# Pairing an antibody with the charged and nonpolar surfaces of a cation transporter

The site in this study posed a problem of mixed chemistry. Loops rich in aspartate lay beside a strand and a helical face, where leucines sat close to an arginine. A partner had to accommodate charged groups, which are costly to strip of water, right next to nonpolar ones.

The target was a cation transporter, or possibly one domain of it, from an unclassified Pseudoclavibacter: MPMTSANTAPSRLRLILHVPDGLPEAAEVQRLRSAVDSLPGVSAAQVRTGHMQLDGTPVVTVDYSSVGPATPVDSLTGILAAIRSILDDRVESISVDQDPAK

The starting binder was an antibody Fv: VH: EVQLQQSGAELVKPGASVKLSCKASGYTSNYAYTHWVKQRPGRGLEWIGRIYIAKGIAKYNEKFKSKATLTVDKPSSTAYMQLSSLTSEDSAVYYCARRSSSDGVSKEYWGQGTTLTVSS VL: QAVVTQESALTTSPGETVTLTCRSSTGAITILSIVNWVQEKPDHLFTGLIGGTILRNPGVPARFSGSLIGNKAALTITGAQTEDEAIYFCALAVNFSKVFGGGTKLTVL

The predicted pose of the binder on its target:
Amino acid sequence: MPMTSANTAPSRLRLILHVPDGLPEAAEVQRLRSAVDSLPGVSAAQVRTGHMQLDGTPVVTVDYSSVGPATPVDSLTGILAAIRSILDDRVESISVDQDPAK
Amino acid sequence: EVQLQQSGAELVKPGASVKLSCKASGYTSNYAYTHWVKQRPGRGLEWIGRIYIAKGIAKYNEKFKSKATLTVDKPSSTAYMQLSSLTSEDSAVYYCARRSSSDGVSKEYWGQGTTLTVSS
Amino acid sequence: QAVVTQESALTTSPGETVTLTCRSSTGAITILSIVNWVQEKPDHLFTGLIGGTILRNPGVPARFSGSLIGNKAALTITGAQTEDEAIYFCALAVNFSKVFGGGTKLTVL
Repeated sequence: MPMTSANTAPSRLRLILHVPDGLPEAAEVQRLRSAVDSLPGVSAAQVRTGHMQLDGTPVVTVDYSSVGPATPVDSLTGILAAIRSILDDRVESISVDQDPAK
Repeated sequence: EVQLQQSGAELVKPGASVKLSCKASGYTSNYAYTHWVKQRPGRGLEWIGRIYIAKGIAKYNEKFKSKATLTVDKPSSTAYMQLSSLTSEDSAVYYCARRSSSDGVSKEYWGQGTTLTVSS
Repeated sequence: QAVVTQESALTTSPGETVTLTCRSSTGAITILSIVNWVQEKPDHLFTGLIGGTILRNPGVPARFSGSLIGNKAALTITGAQTEDEAIYFCALAVNFSKVFGGGTKLTVL
């Protein structure tokens, strides 16, 4: 694997959680943000609600950065565990966006 | 802790309808889903659909959209499945299963099953 | 239509480690997939073991673990016990539905 510029800067990962039965409550959003932000190697966690531009599907986005020796992928198992614990079956699918600027 | 109690065995004639129930007791969450599953001998498990308890919103496996209707009675914590236009192919054991979370801990519970026999 | 495939039967012995797999016809199962594992014991006794591919449900013995192996979801029993003899189903969330595998009959001799 080439060790290119992708390994040289703080990087951010965005998960897009499709929640077609409706958006979670504000309290659930805050619990998810707190759980993600408390994970080892994670910083700057943000959890937002919204809708997919194309079809209006309700979504939750989870954005986070890696710190220390971790990469965003290293934290993914813990983040998915937090998502399952708080949102459970309401998440129908998950997409990944690796744009660290947005 | 949640326990799911399903209604008793049913013996019905072809063409009839039946309504099966699944009562939850113990702690429950407004954000729980109740899933319904069909099991025939030697044929494994088939997912029929799910209902979001808080809003009564159901989703169905396309195969079962014209067969099953899912509803919920929130005060009694009871989910229902009505099966219509019964045939021998509907003879099976039907399960409800619920995922419920408490303080961020999610657990999956299954009912004991209801045997439906459609006699020709 | 998605088809989920499991081994039809596996045999193990007490104390051995055994791994059951779950494969989808529609593509690789990934860390982002939503896979559940359920145990069926005699007299239709169902117990949910694993949710979200990797999360052991509370009260499920630690010898059960969920993971990914290549393109498949996996359920591993580390140090199998005689009471683990059962049928194990995986279920995959696909296109607004759930699809069950055919089930694996695990025999512990």

Residues are numbered sequentially along each chain, without an antibody numbering scheme. Every structure and binding outcome here came from computation, and none from measurement. Each step mutated the best design so far and was judged against it.

## Step 1: heavy-chain Y33F and light-chain I34D

Changing Y to F at heavy-chain position 33 and I to D at light-chain position 34 lowered predicted affinity. Y33, in CDR-H1, had hydrogen-bonded to target D21 and lain against D89 and R90, while I34 only grazed the target. The variant had no reliable pose. Losing the hydroxyl or adding an acid near target E92 could each have been responsible.

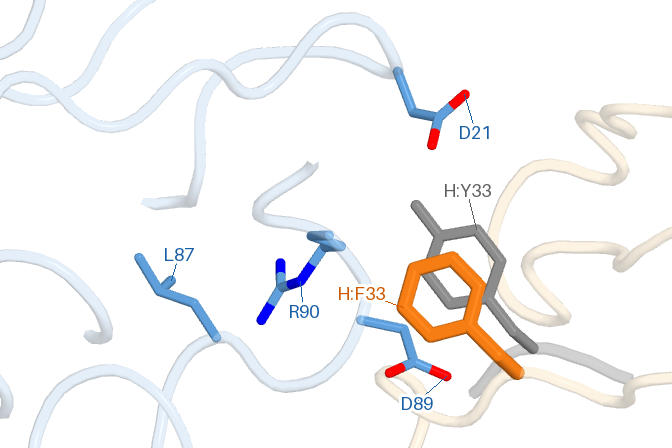
Heavy-chain Y33F near target D21, D89 and R90, with the old side chain gray, the new one orange and target residues blue. Only one of the repeated predictions is pictured each time, with dashes for its possible hydrogen bonds; the text goes by what most predictions agree on, which may be fewer bonds.

## Step 2: light-chain I31E

Computed binding went down with I to E at light-chain position 31. This CDR-L1 isoleucine had rested on L80 of the target helix, and the mutant could not be placed with confidence. A carboxylate was probably a poor partner for that leucine.

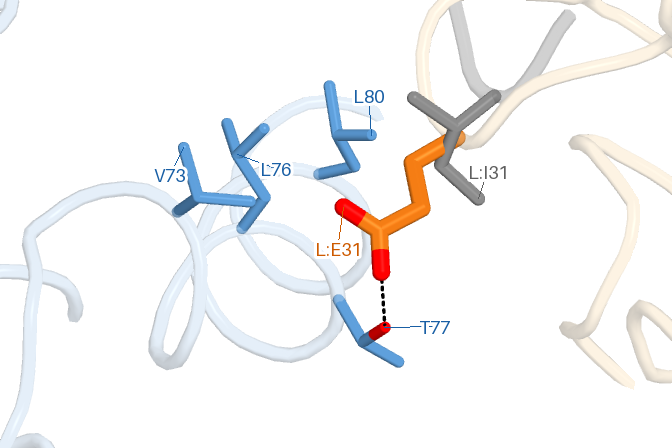
Light-chain I31E beside target L76, T77 and L80.

## Step 3: light-chain I31S and F96R

I to S at light-chain position 31, with F to R at position 96, was disfavored by the calculation. The original side chains had touched target L80 and E92, respectively, and no dependable complex emerged without them. The result fitted a need for nonpolar bulk at 31, although the arginine may have contributed.

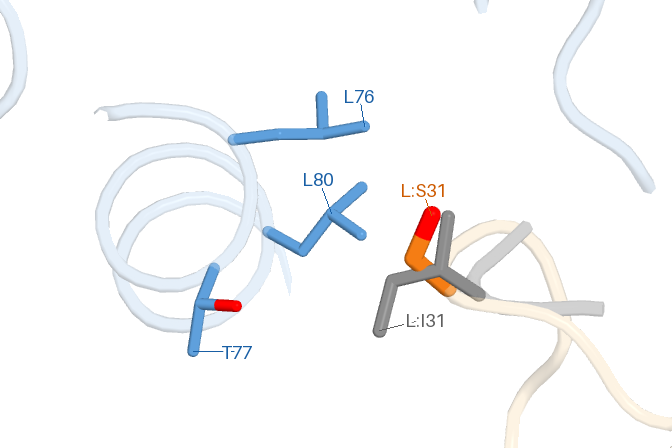
Light-chain I31S beside target L76, T77 and L80.

## Step 4: heavy-chain S100R and light-chain K98L

Combining S to R at heavy-chain position 100 with K to L at light-chain position 98 was predicted to be deleterious. S100 had only brushed target D88, and K98 had no lasting contact. The new pose was uncertain, and those sparse contacts did not explain the loss.

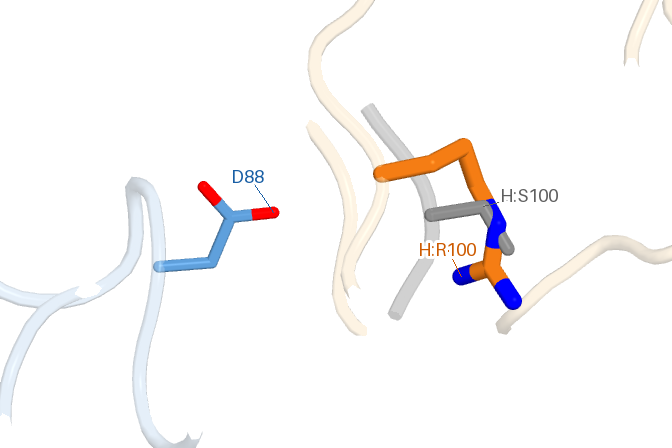
Heavy-chain S100R near target D88.

## Step 5: heavy-chain K59Y and light-chain I34G

Predicted affinity was lower after K to Y at heavy-chain position 59 and I to G at light-chain position 34. K59, in CDR-H2, had formed a salt bridge with target E92, which tyrosine could not reproduce. Glycine also removed a side chain at the fringe of the interface. The pose became unreliable, and the effects could not be separated.

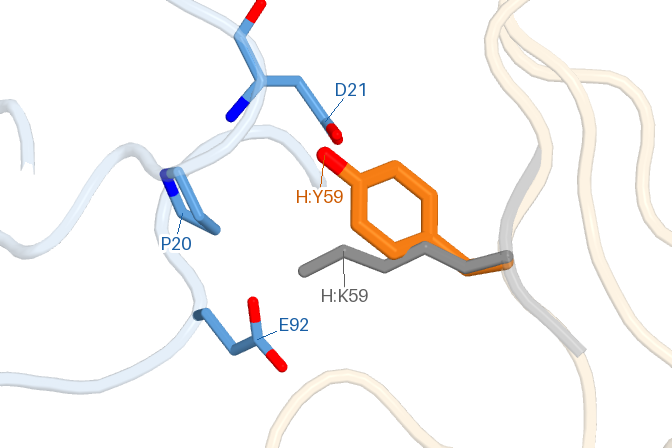
Heavy-chain K59Y near target P20, D21 and E92, with the variant laid onto the earlier pose.

## Step 6: heavy-chain H35F

The calculation disfavored H to F at heavy-chain position 35. The histidine had hydrogen-bonded to target D89, and the mutant lacked a convincing pose. A ring with no donor probably left that carboxylate poorly satisfied. The starting antibody remained the best design so far.

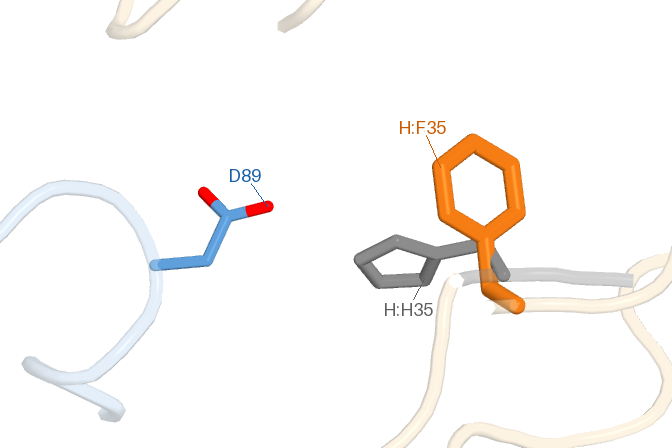
Heavy-chain H35F near target D89.

## Step 7: light-chain L55F

With L to F at light-chain position 55, computed binding went up. The CDR-L2 leucine had contacted target A81 and R84; phenylalanine kept those contacts and also reached L80. Its broad ring apparently covered more of the helical face. The mutation was carried forward.

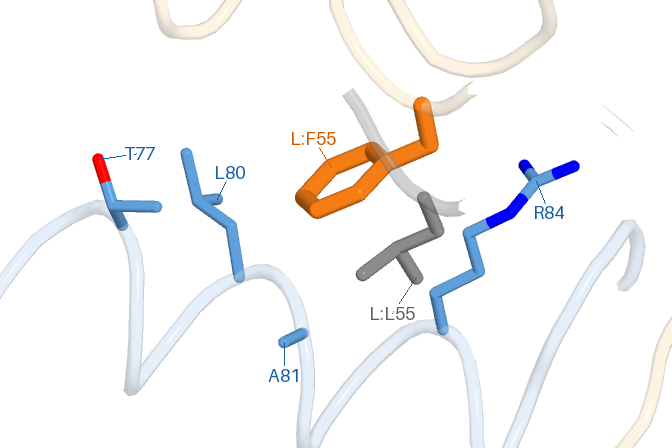
Light-chain L55F against target T77, L80, A81 and R84.

## Step 8: light-chain F55V

F to V at light-chain position 55 made predicted affinity much lower. The ring had spanned target L80, A81 and R84, whereas the valine variant yielded no trustworthy pose. A short, branched side chain probably could not reach across that surface, so F55 stayed.

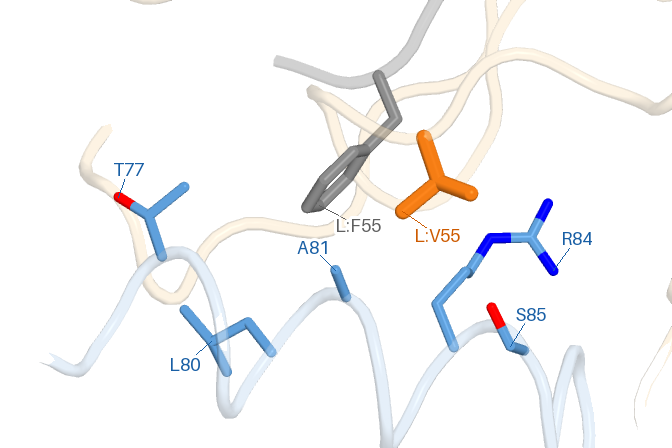
Light-chain F55V facing target T77, L80, A81, R84 and S85.

## Step 9: heavy-chain R99L and S101G

Computed binding fell with R to L at heavy-chain position 99 and S to G at position 101, both in CDR-H3. R99 had lain against target D88 and formed a salt bridge with D89, despite the like charge of target R84 nearby. S101 had made only glancing contact. The variant's placement was uncertain; lost charge pairing was a plausible cause, as was a more flexible loop.

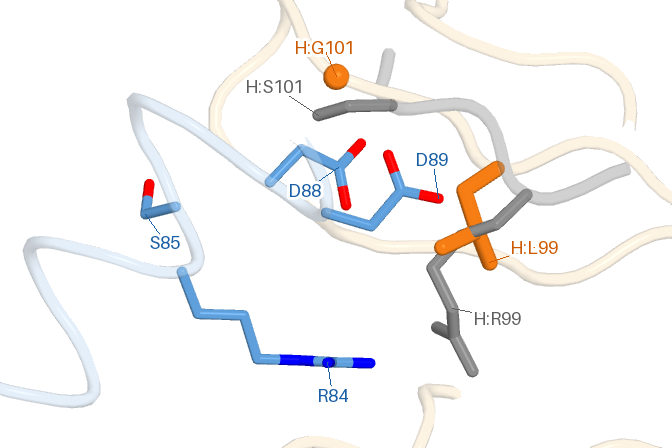
Heavy-chain R99L and S101G near target R84, S85, D88 and D89.

## Step 10: heavy-chain Y31K and light-chain A93R

Y to K at heavy-chain position 31, together with A to R at light-chain position 93, was predicted to be beneficial. Like the tyrosine, K31 lay against target R90, and despite their like charges it added salt bridges to target E25 and E28. In CDR-L3, A93 had scarcely reached target E92, whereas R93 paired with D89 and hydrogen-bonded to the V91 backbone.

Elsewhere, heavy-chain R50 and R99 lost their salt bridges to target E92 and D89, respectively, and light-chain L32 lost contact with target I94. The new charge pairs seemingly outweighed this, though neither mutation could be credited alone. Both entered the best design so far.

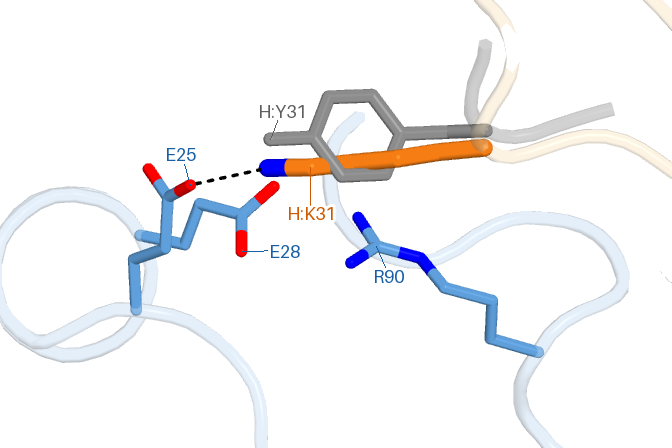
Heavy-chain Y31K near target E25, E28 and R90.

## Step 11: heavy-chain G104D

G to D at heavy-chain position 104 was predicted to be neutral. The glycine had skimmed target S85, and the aspartate formed a salt bridge with target R31. The pairing may only have repaid the cost of desolvation, and it was not retained.

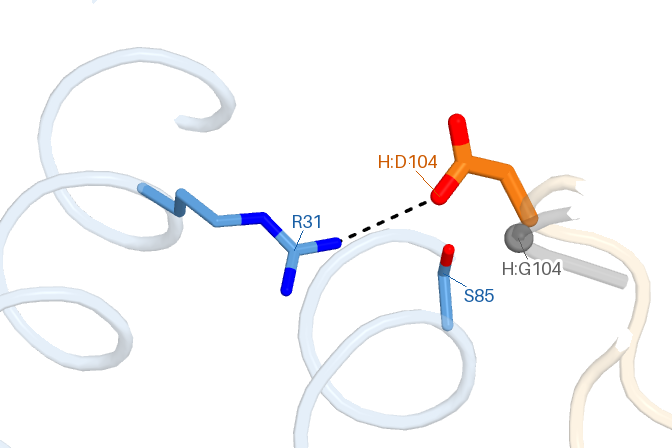
Heavy-chain G104D near target R31 and S85.

## Step 12: heavy-chain S101N and S106R

Predicted affinity was about the same with S to N at heavy-chain position 101 and S to R at position 106. Each serine had hydrogen-bonded to target D88. N101 made no persistent contact and R106 merely brushed target R84 and S85, which suggested that those bonds were dispensable. The serines were kept.

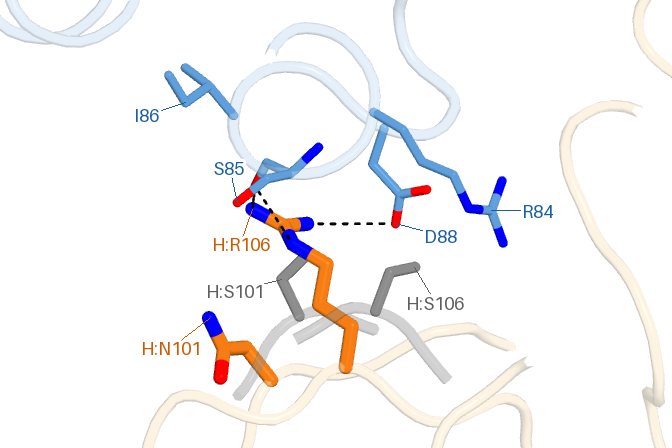
Heavy-chain S101N and S106R near target R84, S85, I86 and D88.

## Step 13: light-chain L32M

Computed binding dropped sharply with L to M at light-chain position 32. The leucine had sat against V96 on the target strand, but methionine only grazed L80 on the helix. Although similarly nonpolar, the unbranched, flexible chain apparently could not preserve the fit, and it was discarded.

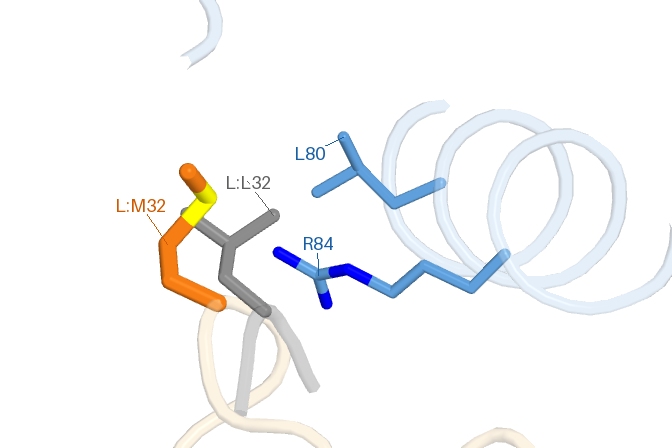
Light-chain L32M near target L80 and R84, with the old binder laid onto the new pose.

## Step 14: heavy-chain G104A and light-chain F55L

The pairing of G to A at heavy-chain position 104 with F to L at light-chain position 55 was disfavored by the calculation. Position 104 traded a faint contact with target S85 for one with R31. F55 had covered target T77, L80, A81 and R84, while leucine retained only R84. Given step 7, losing the ring was the likelier cause, and neither mutation was kept.

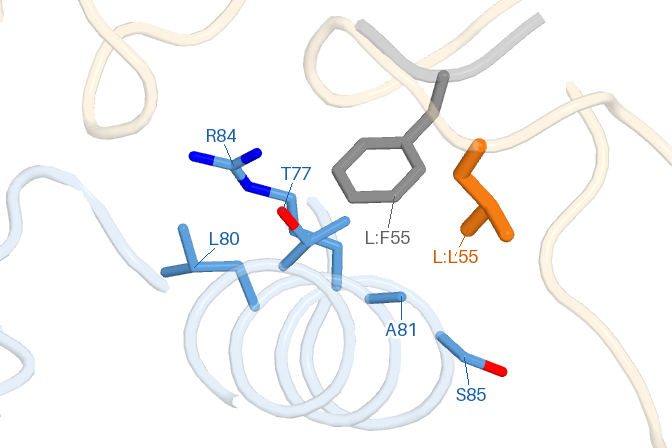
Light-chain F55L facing target T77, L80, A81, R84 and S85.

## Step 15: light-chain N95L

N to L at light-chain position 95 left computed binding essentially unchanged. Either side chain only just reached target E92. Heavy-chain R50 regained its salt bridge to E92 and light-chain R93 came to lie against that glutamate, without a predicted benefit. N95 remained.

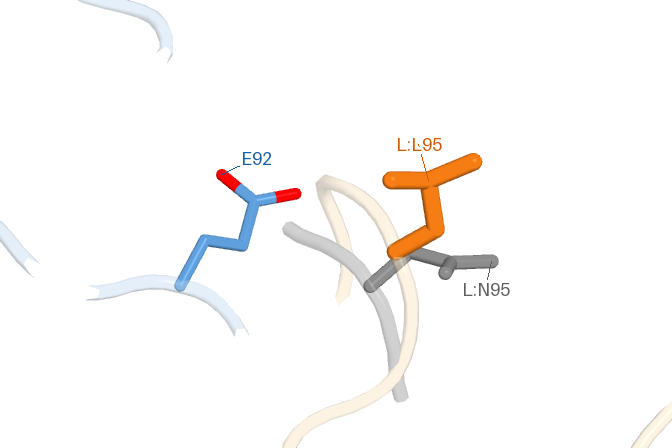
Light-chain N95L near target E92.

## Step 16: light-chain F96G

Predicted affinity was higher with F to G at light-chain position 96. This CDR-L3 position had marginal contact with target E92 both before and after. The salt bridge from heavy-chain R50 to E92 returned, but it had also done so in step 15, so the contacts did not explain the gain. Glycine may have eased crowding or let the loop relax. This became the best design so far.

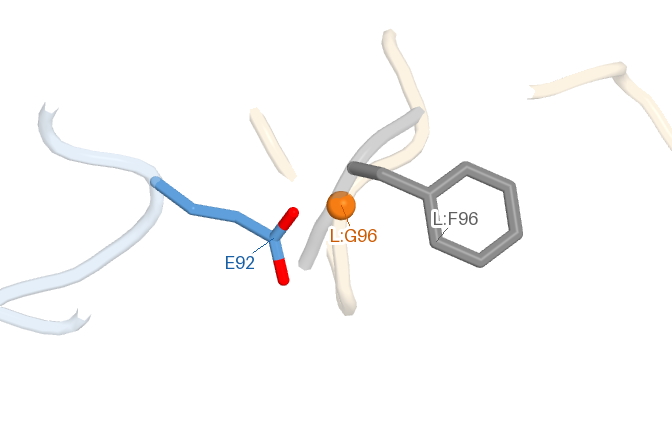
Light-chain F96G near target E92.

## Step 17: heavy-chain R50H

The calculation was indifferent to R to H at heavy-chain position 50. The arginine had formed salt bridges with target D21 and E92, and histidine made no stable contact. Those ion pairs apparently contributed little on balance, though R50 was kept.

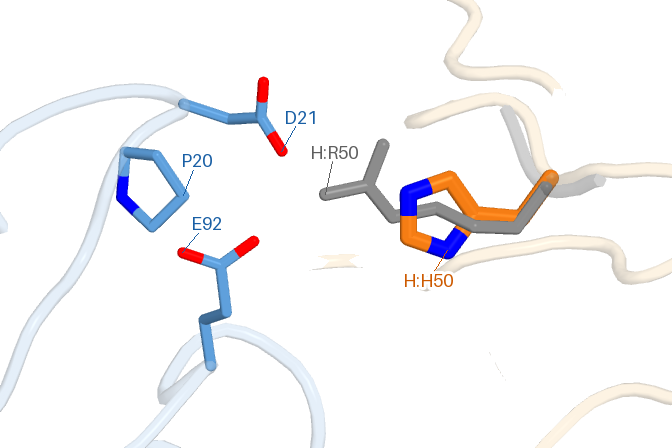
Heavy-chain R50H near target P20, D21 and E92.

## Step 18: heavy-chain V105A

V to A at heavy-chain position 105 was predicted to be neutral and was not adopted. Neither side chain steadily engaged the target, so trimming it probably cost the interface nothing.

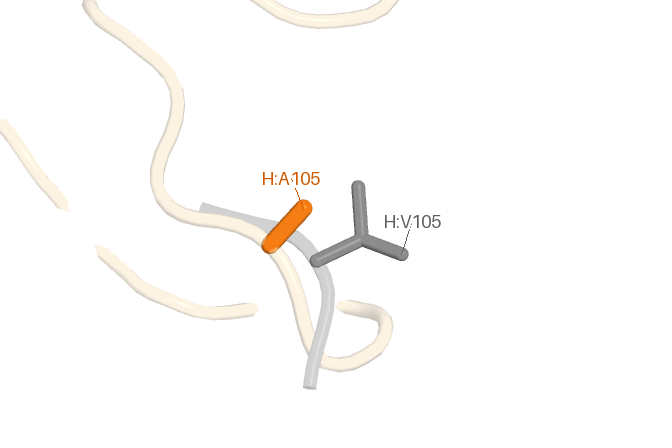
Heavy-chain V105A, with no target residue close enough to draw.

## The final design

The best design overall came from step 16 and carried heavy-chain Y31K with light-chain L55F, A93R and F96G. Its interface was confidently modelled, and its predicted affinity was much higher than at the start.

Final sequence: VH: EVQLQQSGAELVKPGASVKLSCKASGYTSNKAYTHWVKQRPGRGLEWIGRIYIAKGIAKYNEKFKSKATLTVDKPSSTAYMQLSSLTSEDSAVYYCARRSSSDGVSKEYWGQGTTLTVSS VL: QAVVTQESALTTSPGETVTLTCRSSTGAITILSIVNWVQEKPDHLFTGLIGGTIFRNPGVPARFSGSLIGNKAALTITGAQTEDEAIYFCALRVNGSKVFGGGTKLTVL

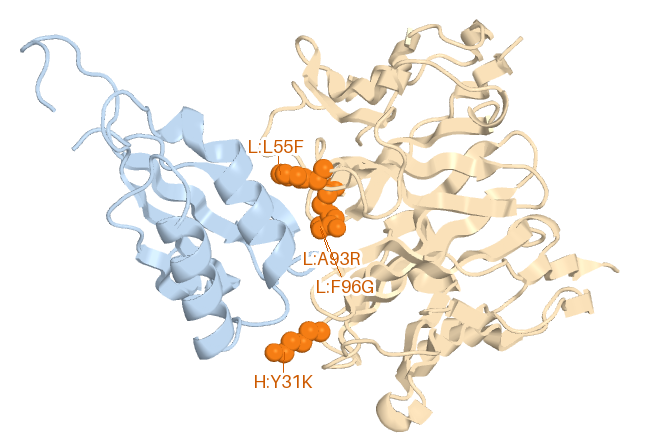
The final complex, with the target pale blue, the binder pale orange and side chains that differ from the start as orange spheres.

## What the target asked of a binder

On the target helix, the predictions favored nonpolar cover: an aromatic ring at light-chain 55 across T77, L80, A81 and R84, and light-chain I31 against L76 and L80. Smaller side chains at 55, an acid at 31 and methionine in place of light-chain L32 were disfavored. At light-chain 96, glycine was preferred to phenylalanine.

Around the target's acids, the predictions favored cations and hydrogen-bond donors. Heavy-chain K31 and light-chain R93, tested only together, paired with target E28 and D89. Heavy-chain Y33 bonded to target D21, and heavy-chain R99 paired with D88. Variants that replaced heavy-chain Y33, H35, K59 or R99 with less polar residues all had lower computed binding, although only H35 was tested alone.

Charge pairing by itself was no guarantee: adding a salt bridge at heavy-chain 104 or removing those at heavy-chain 50 scarcely moved predicted affinity. The calculation favored designs that served the acidic surface while keeping a close nonpolar fit on the helix.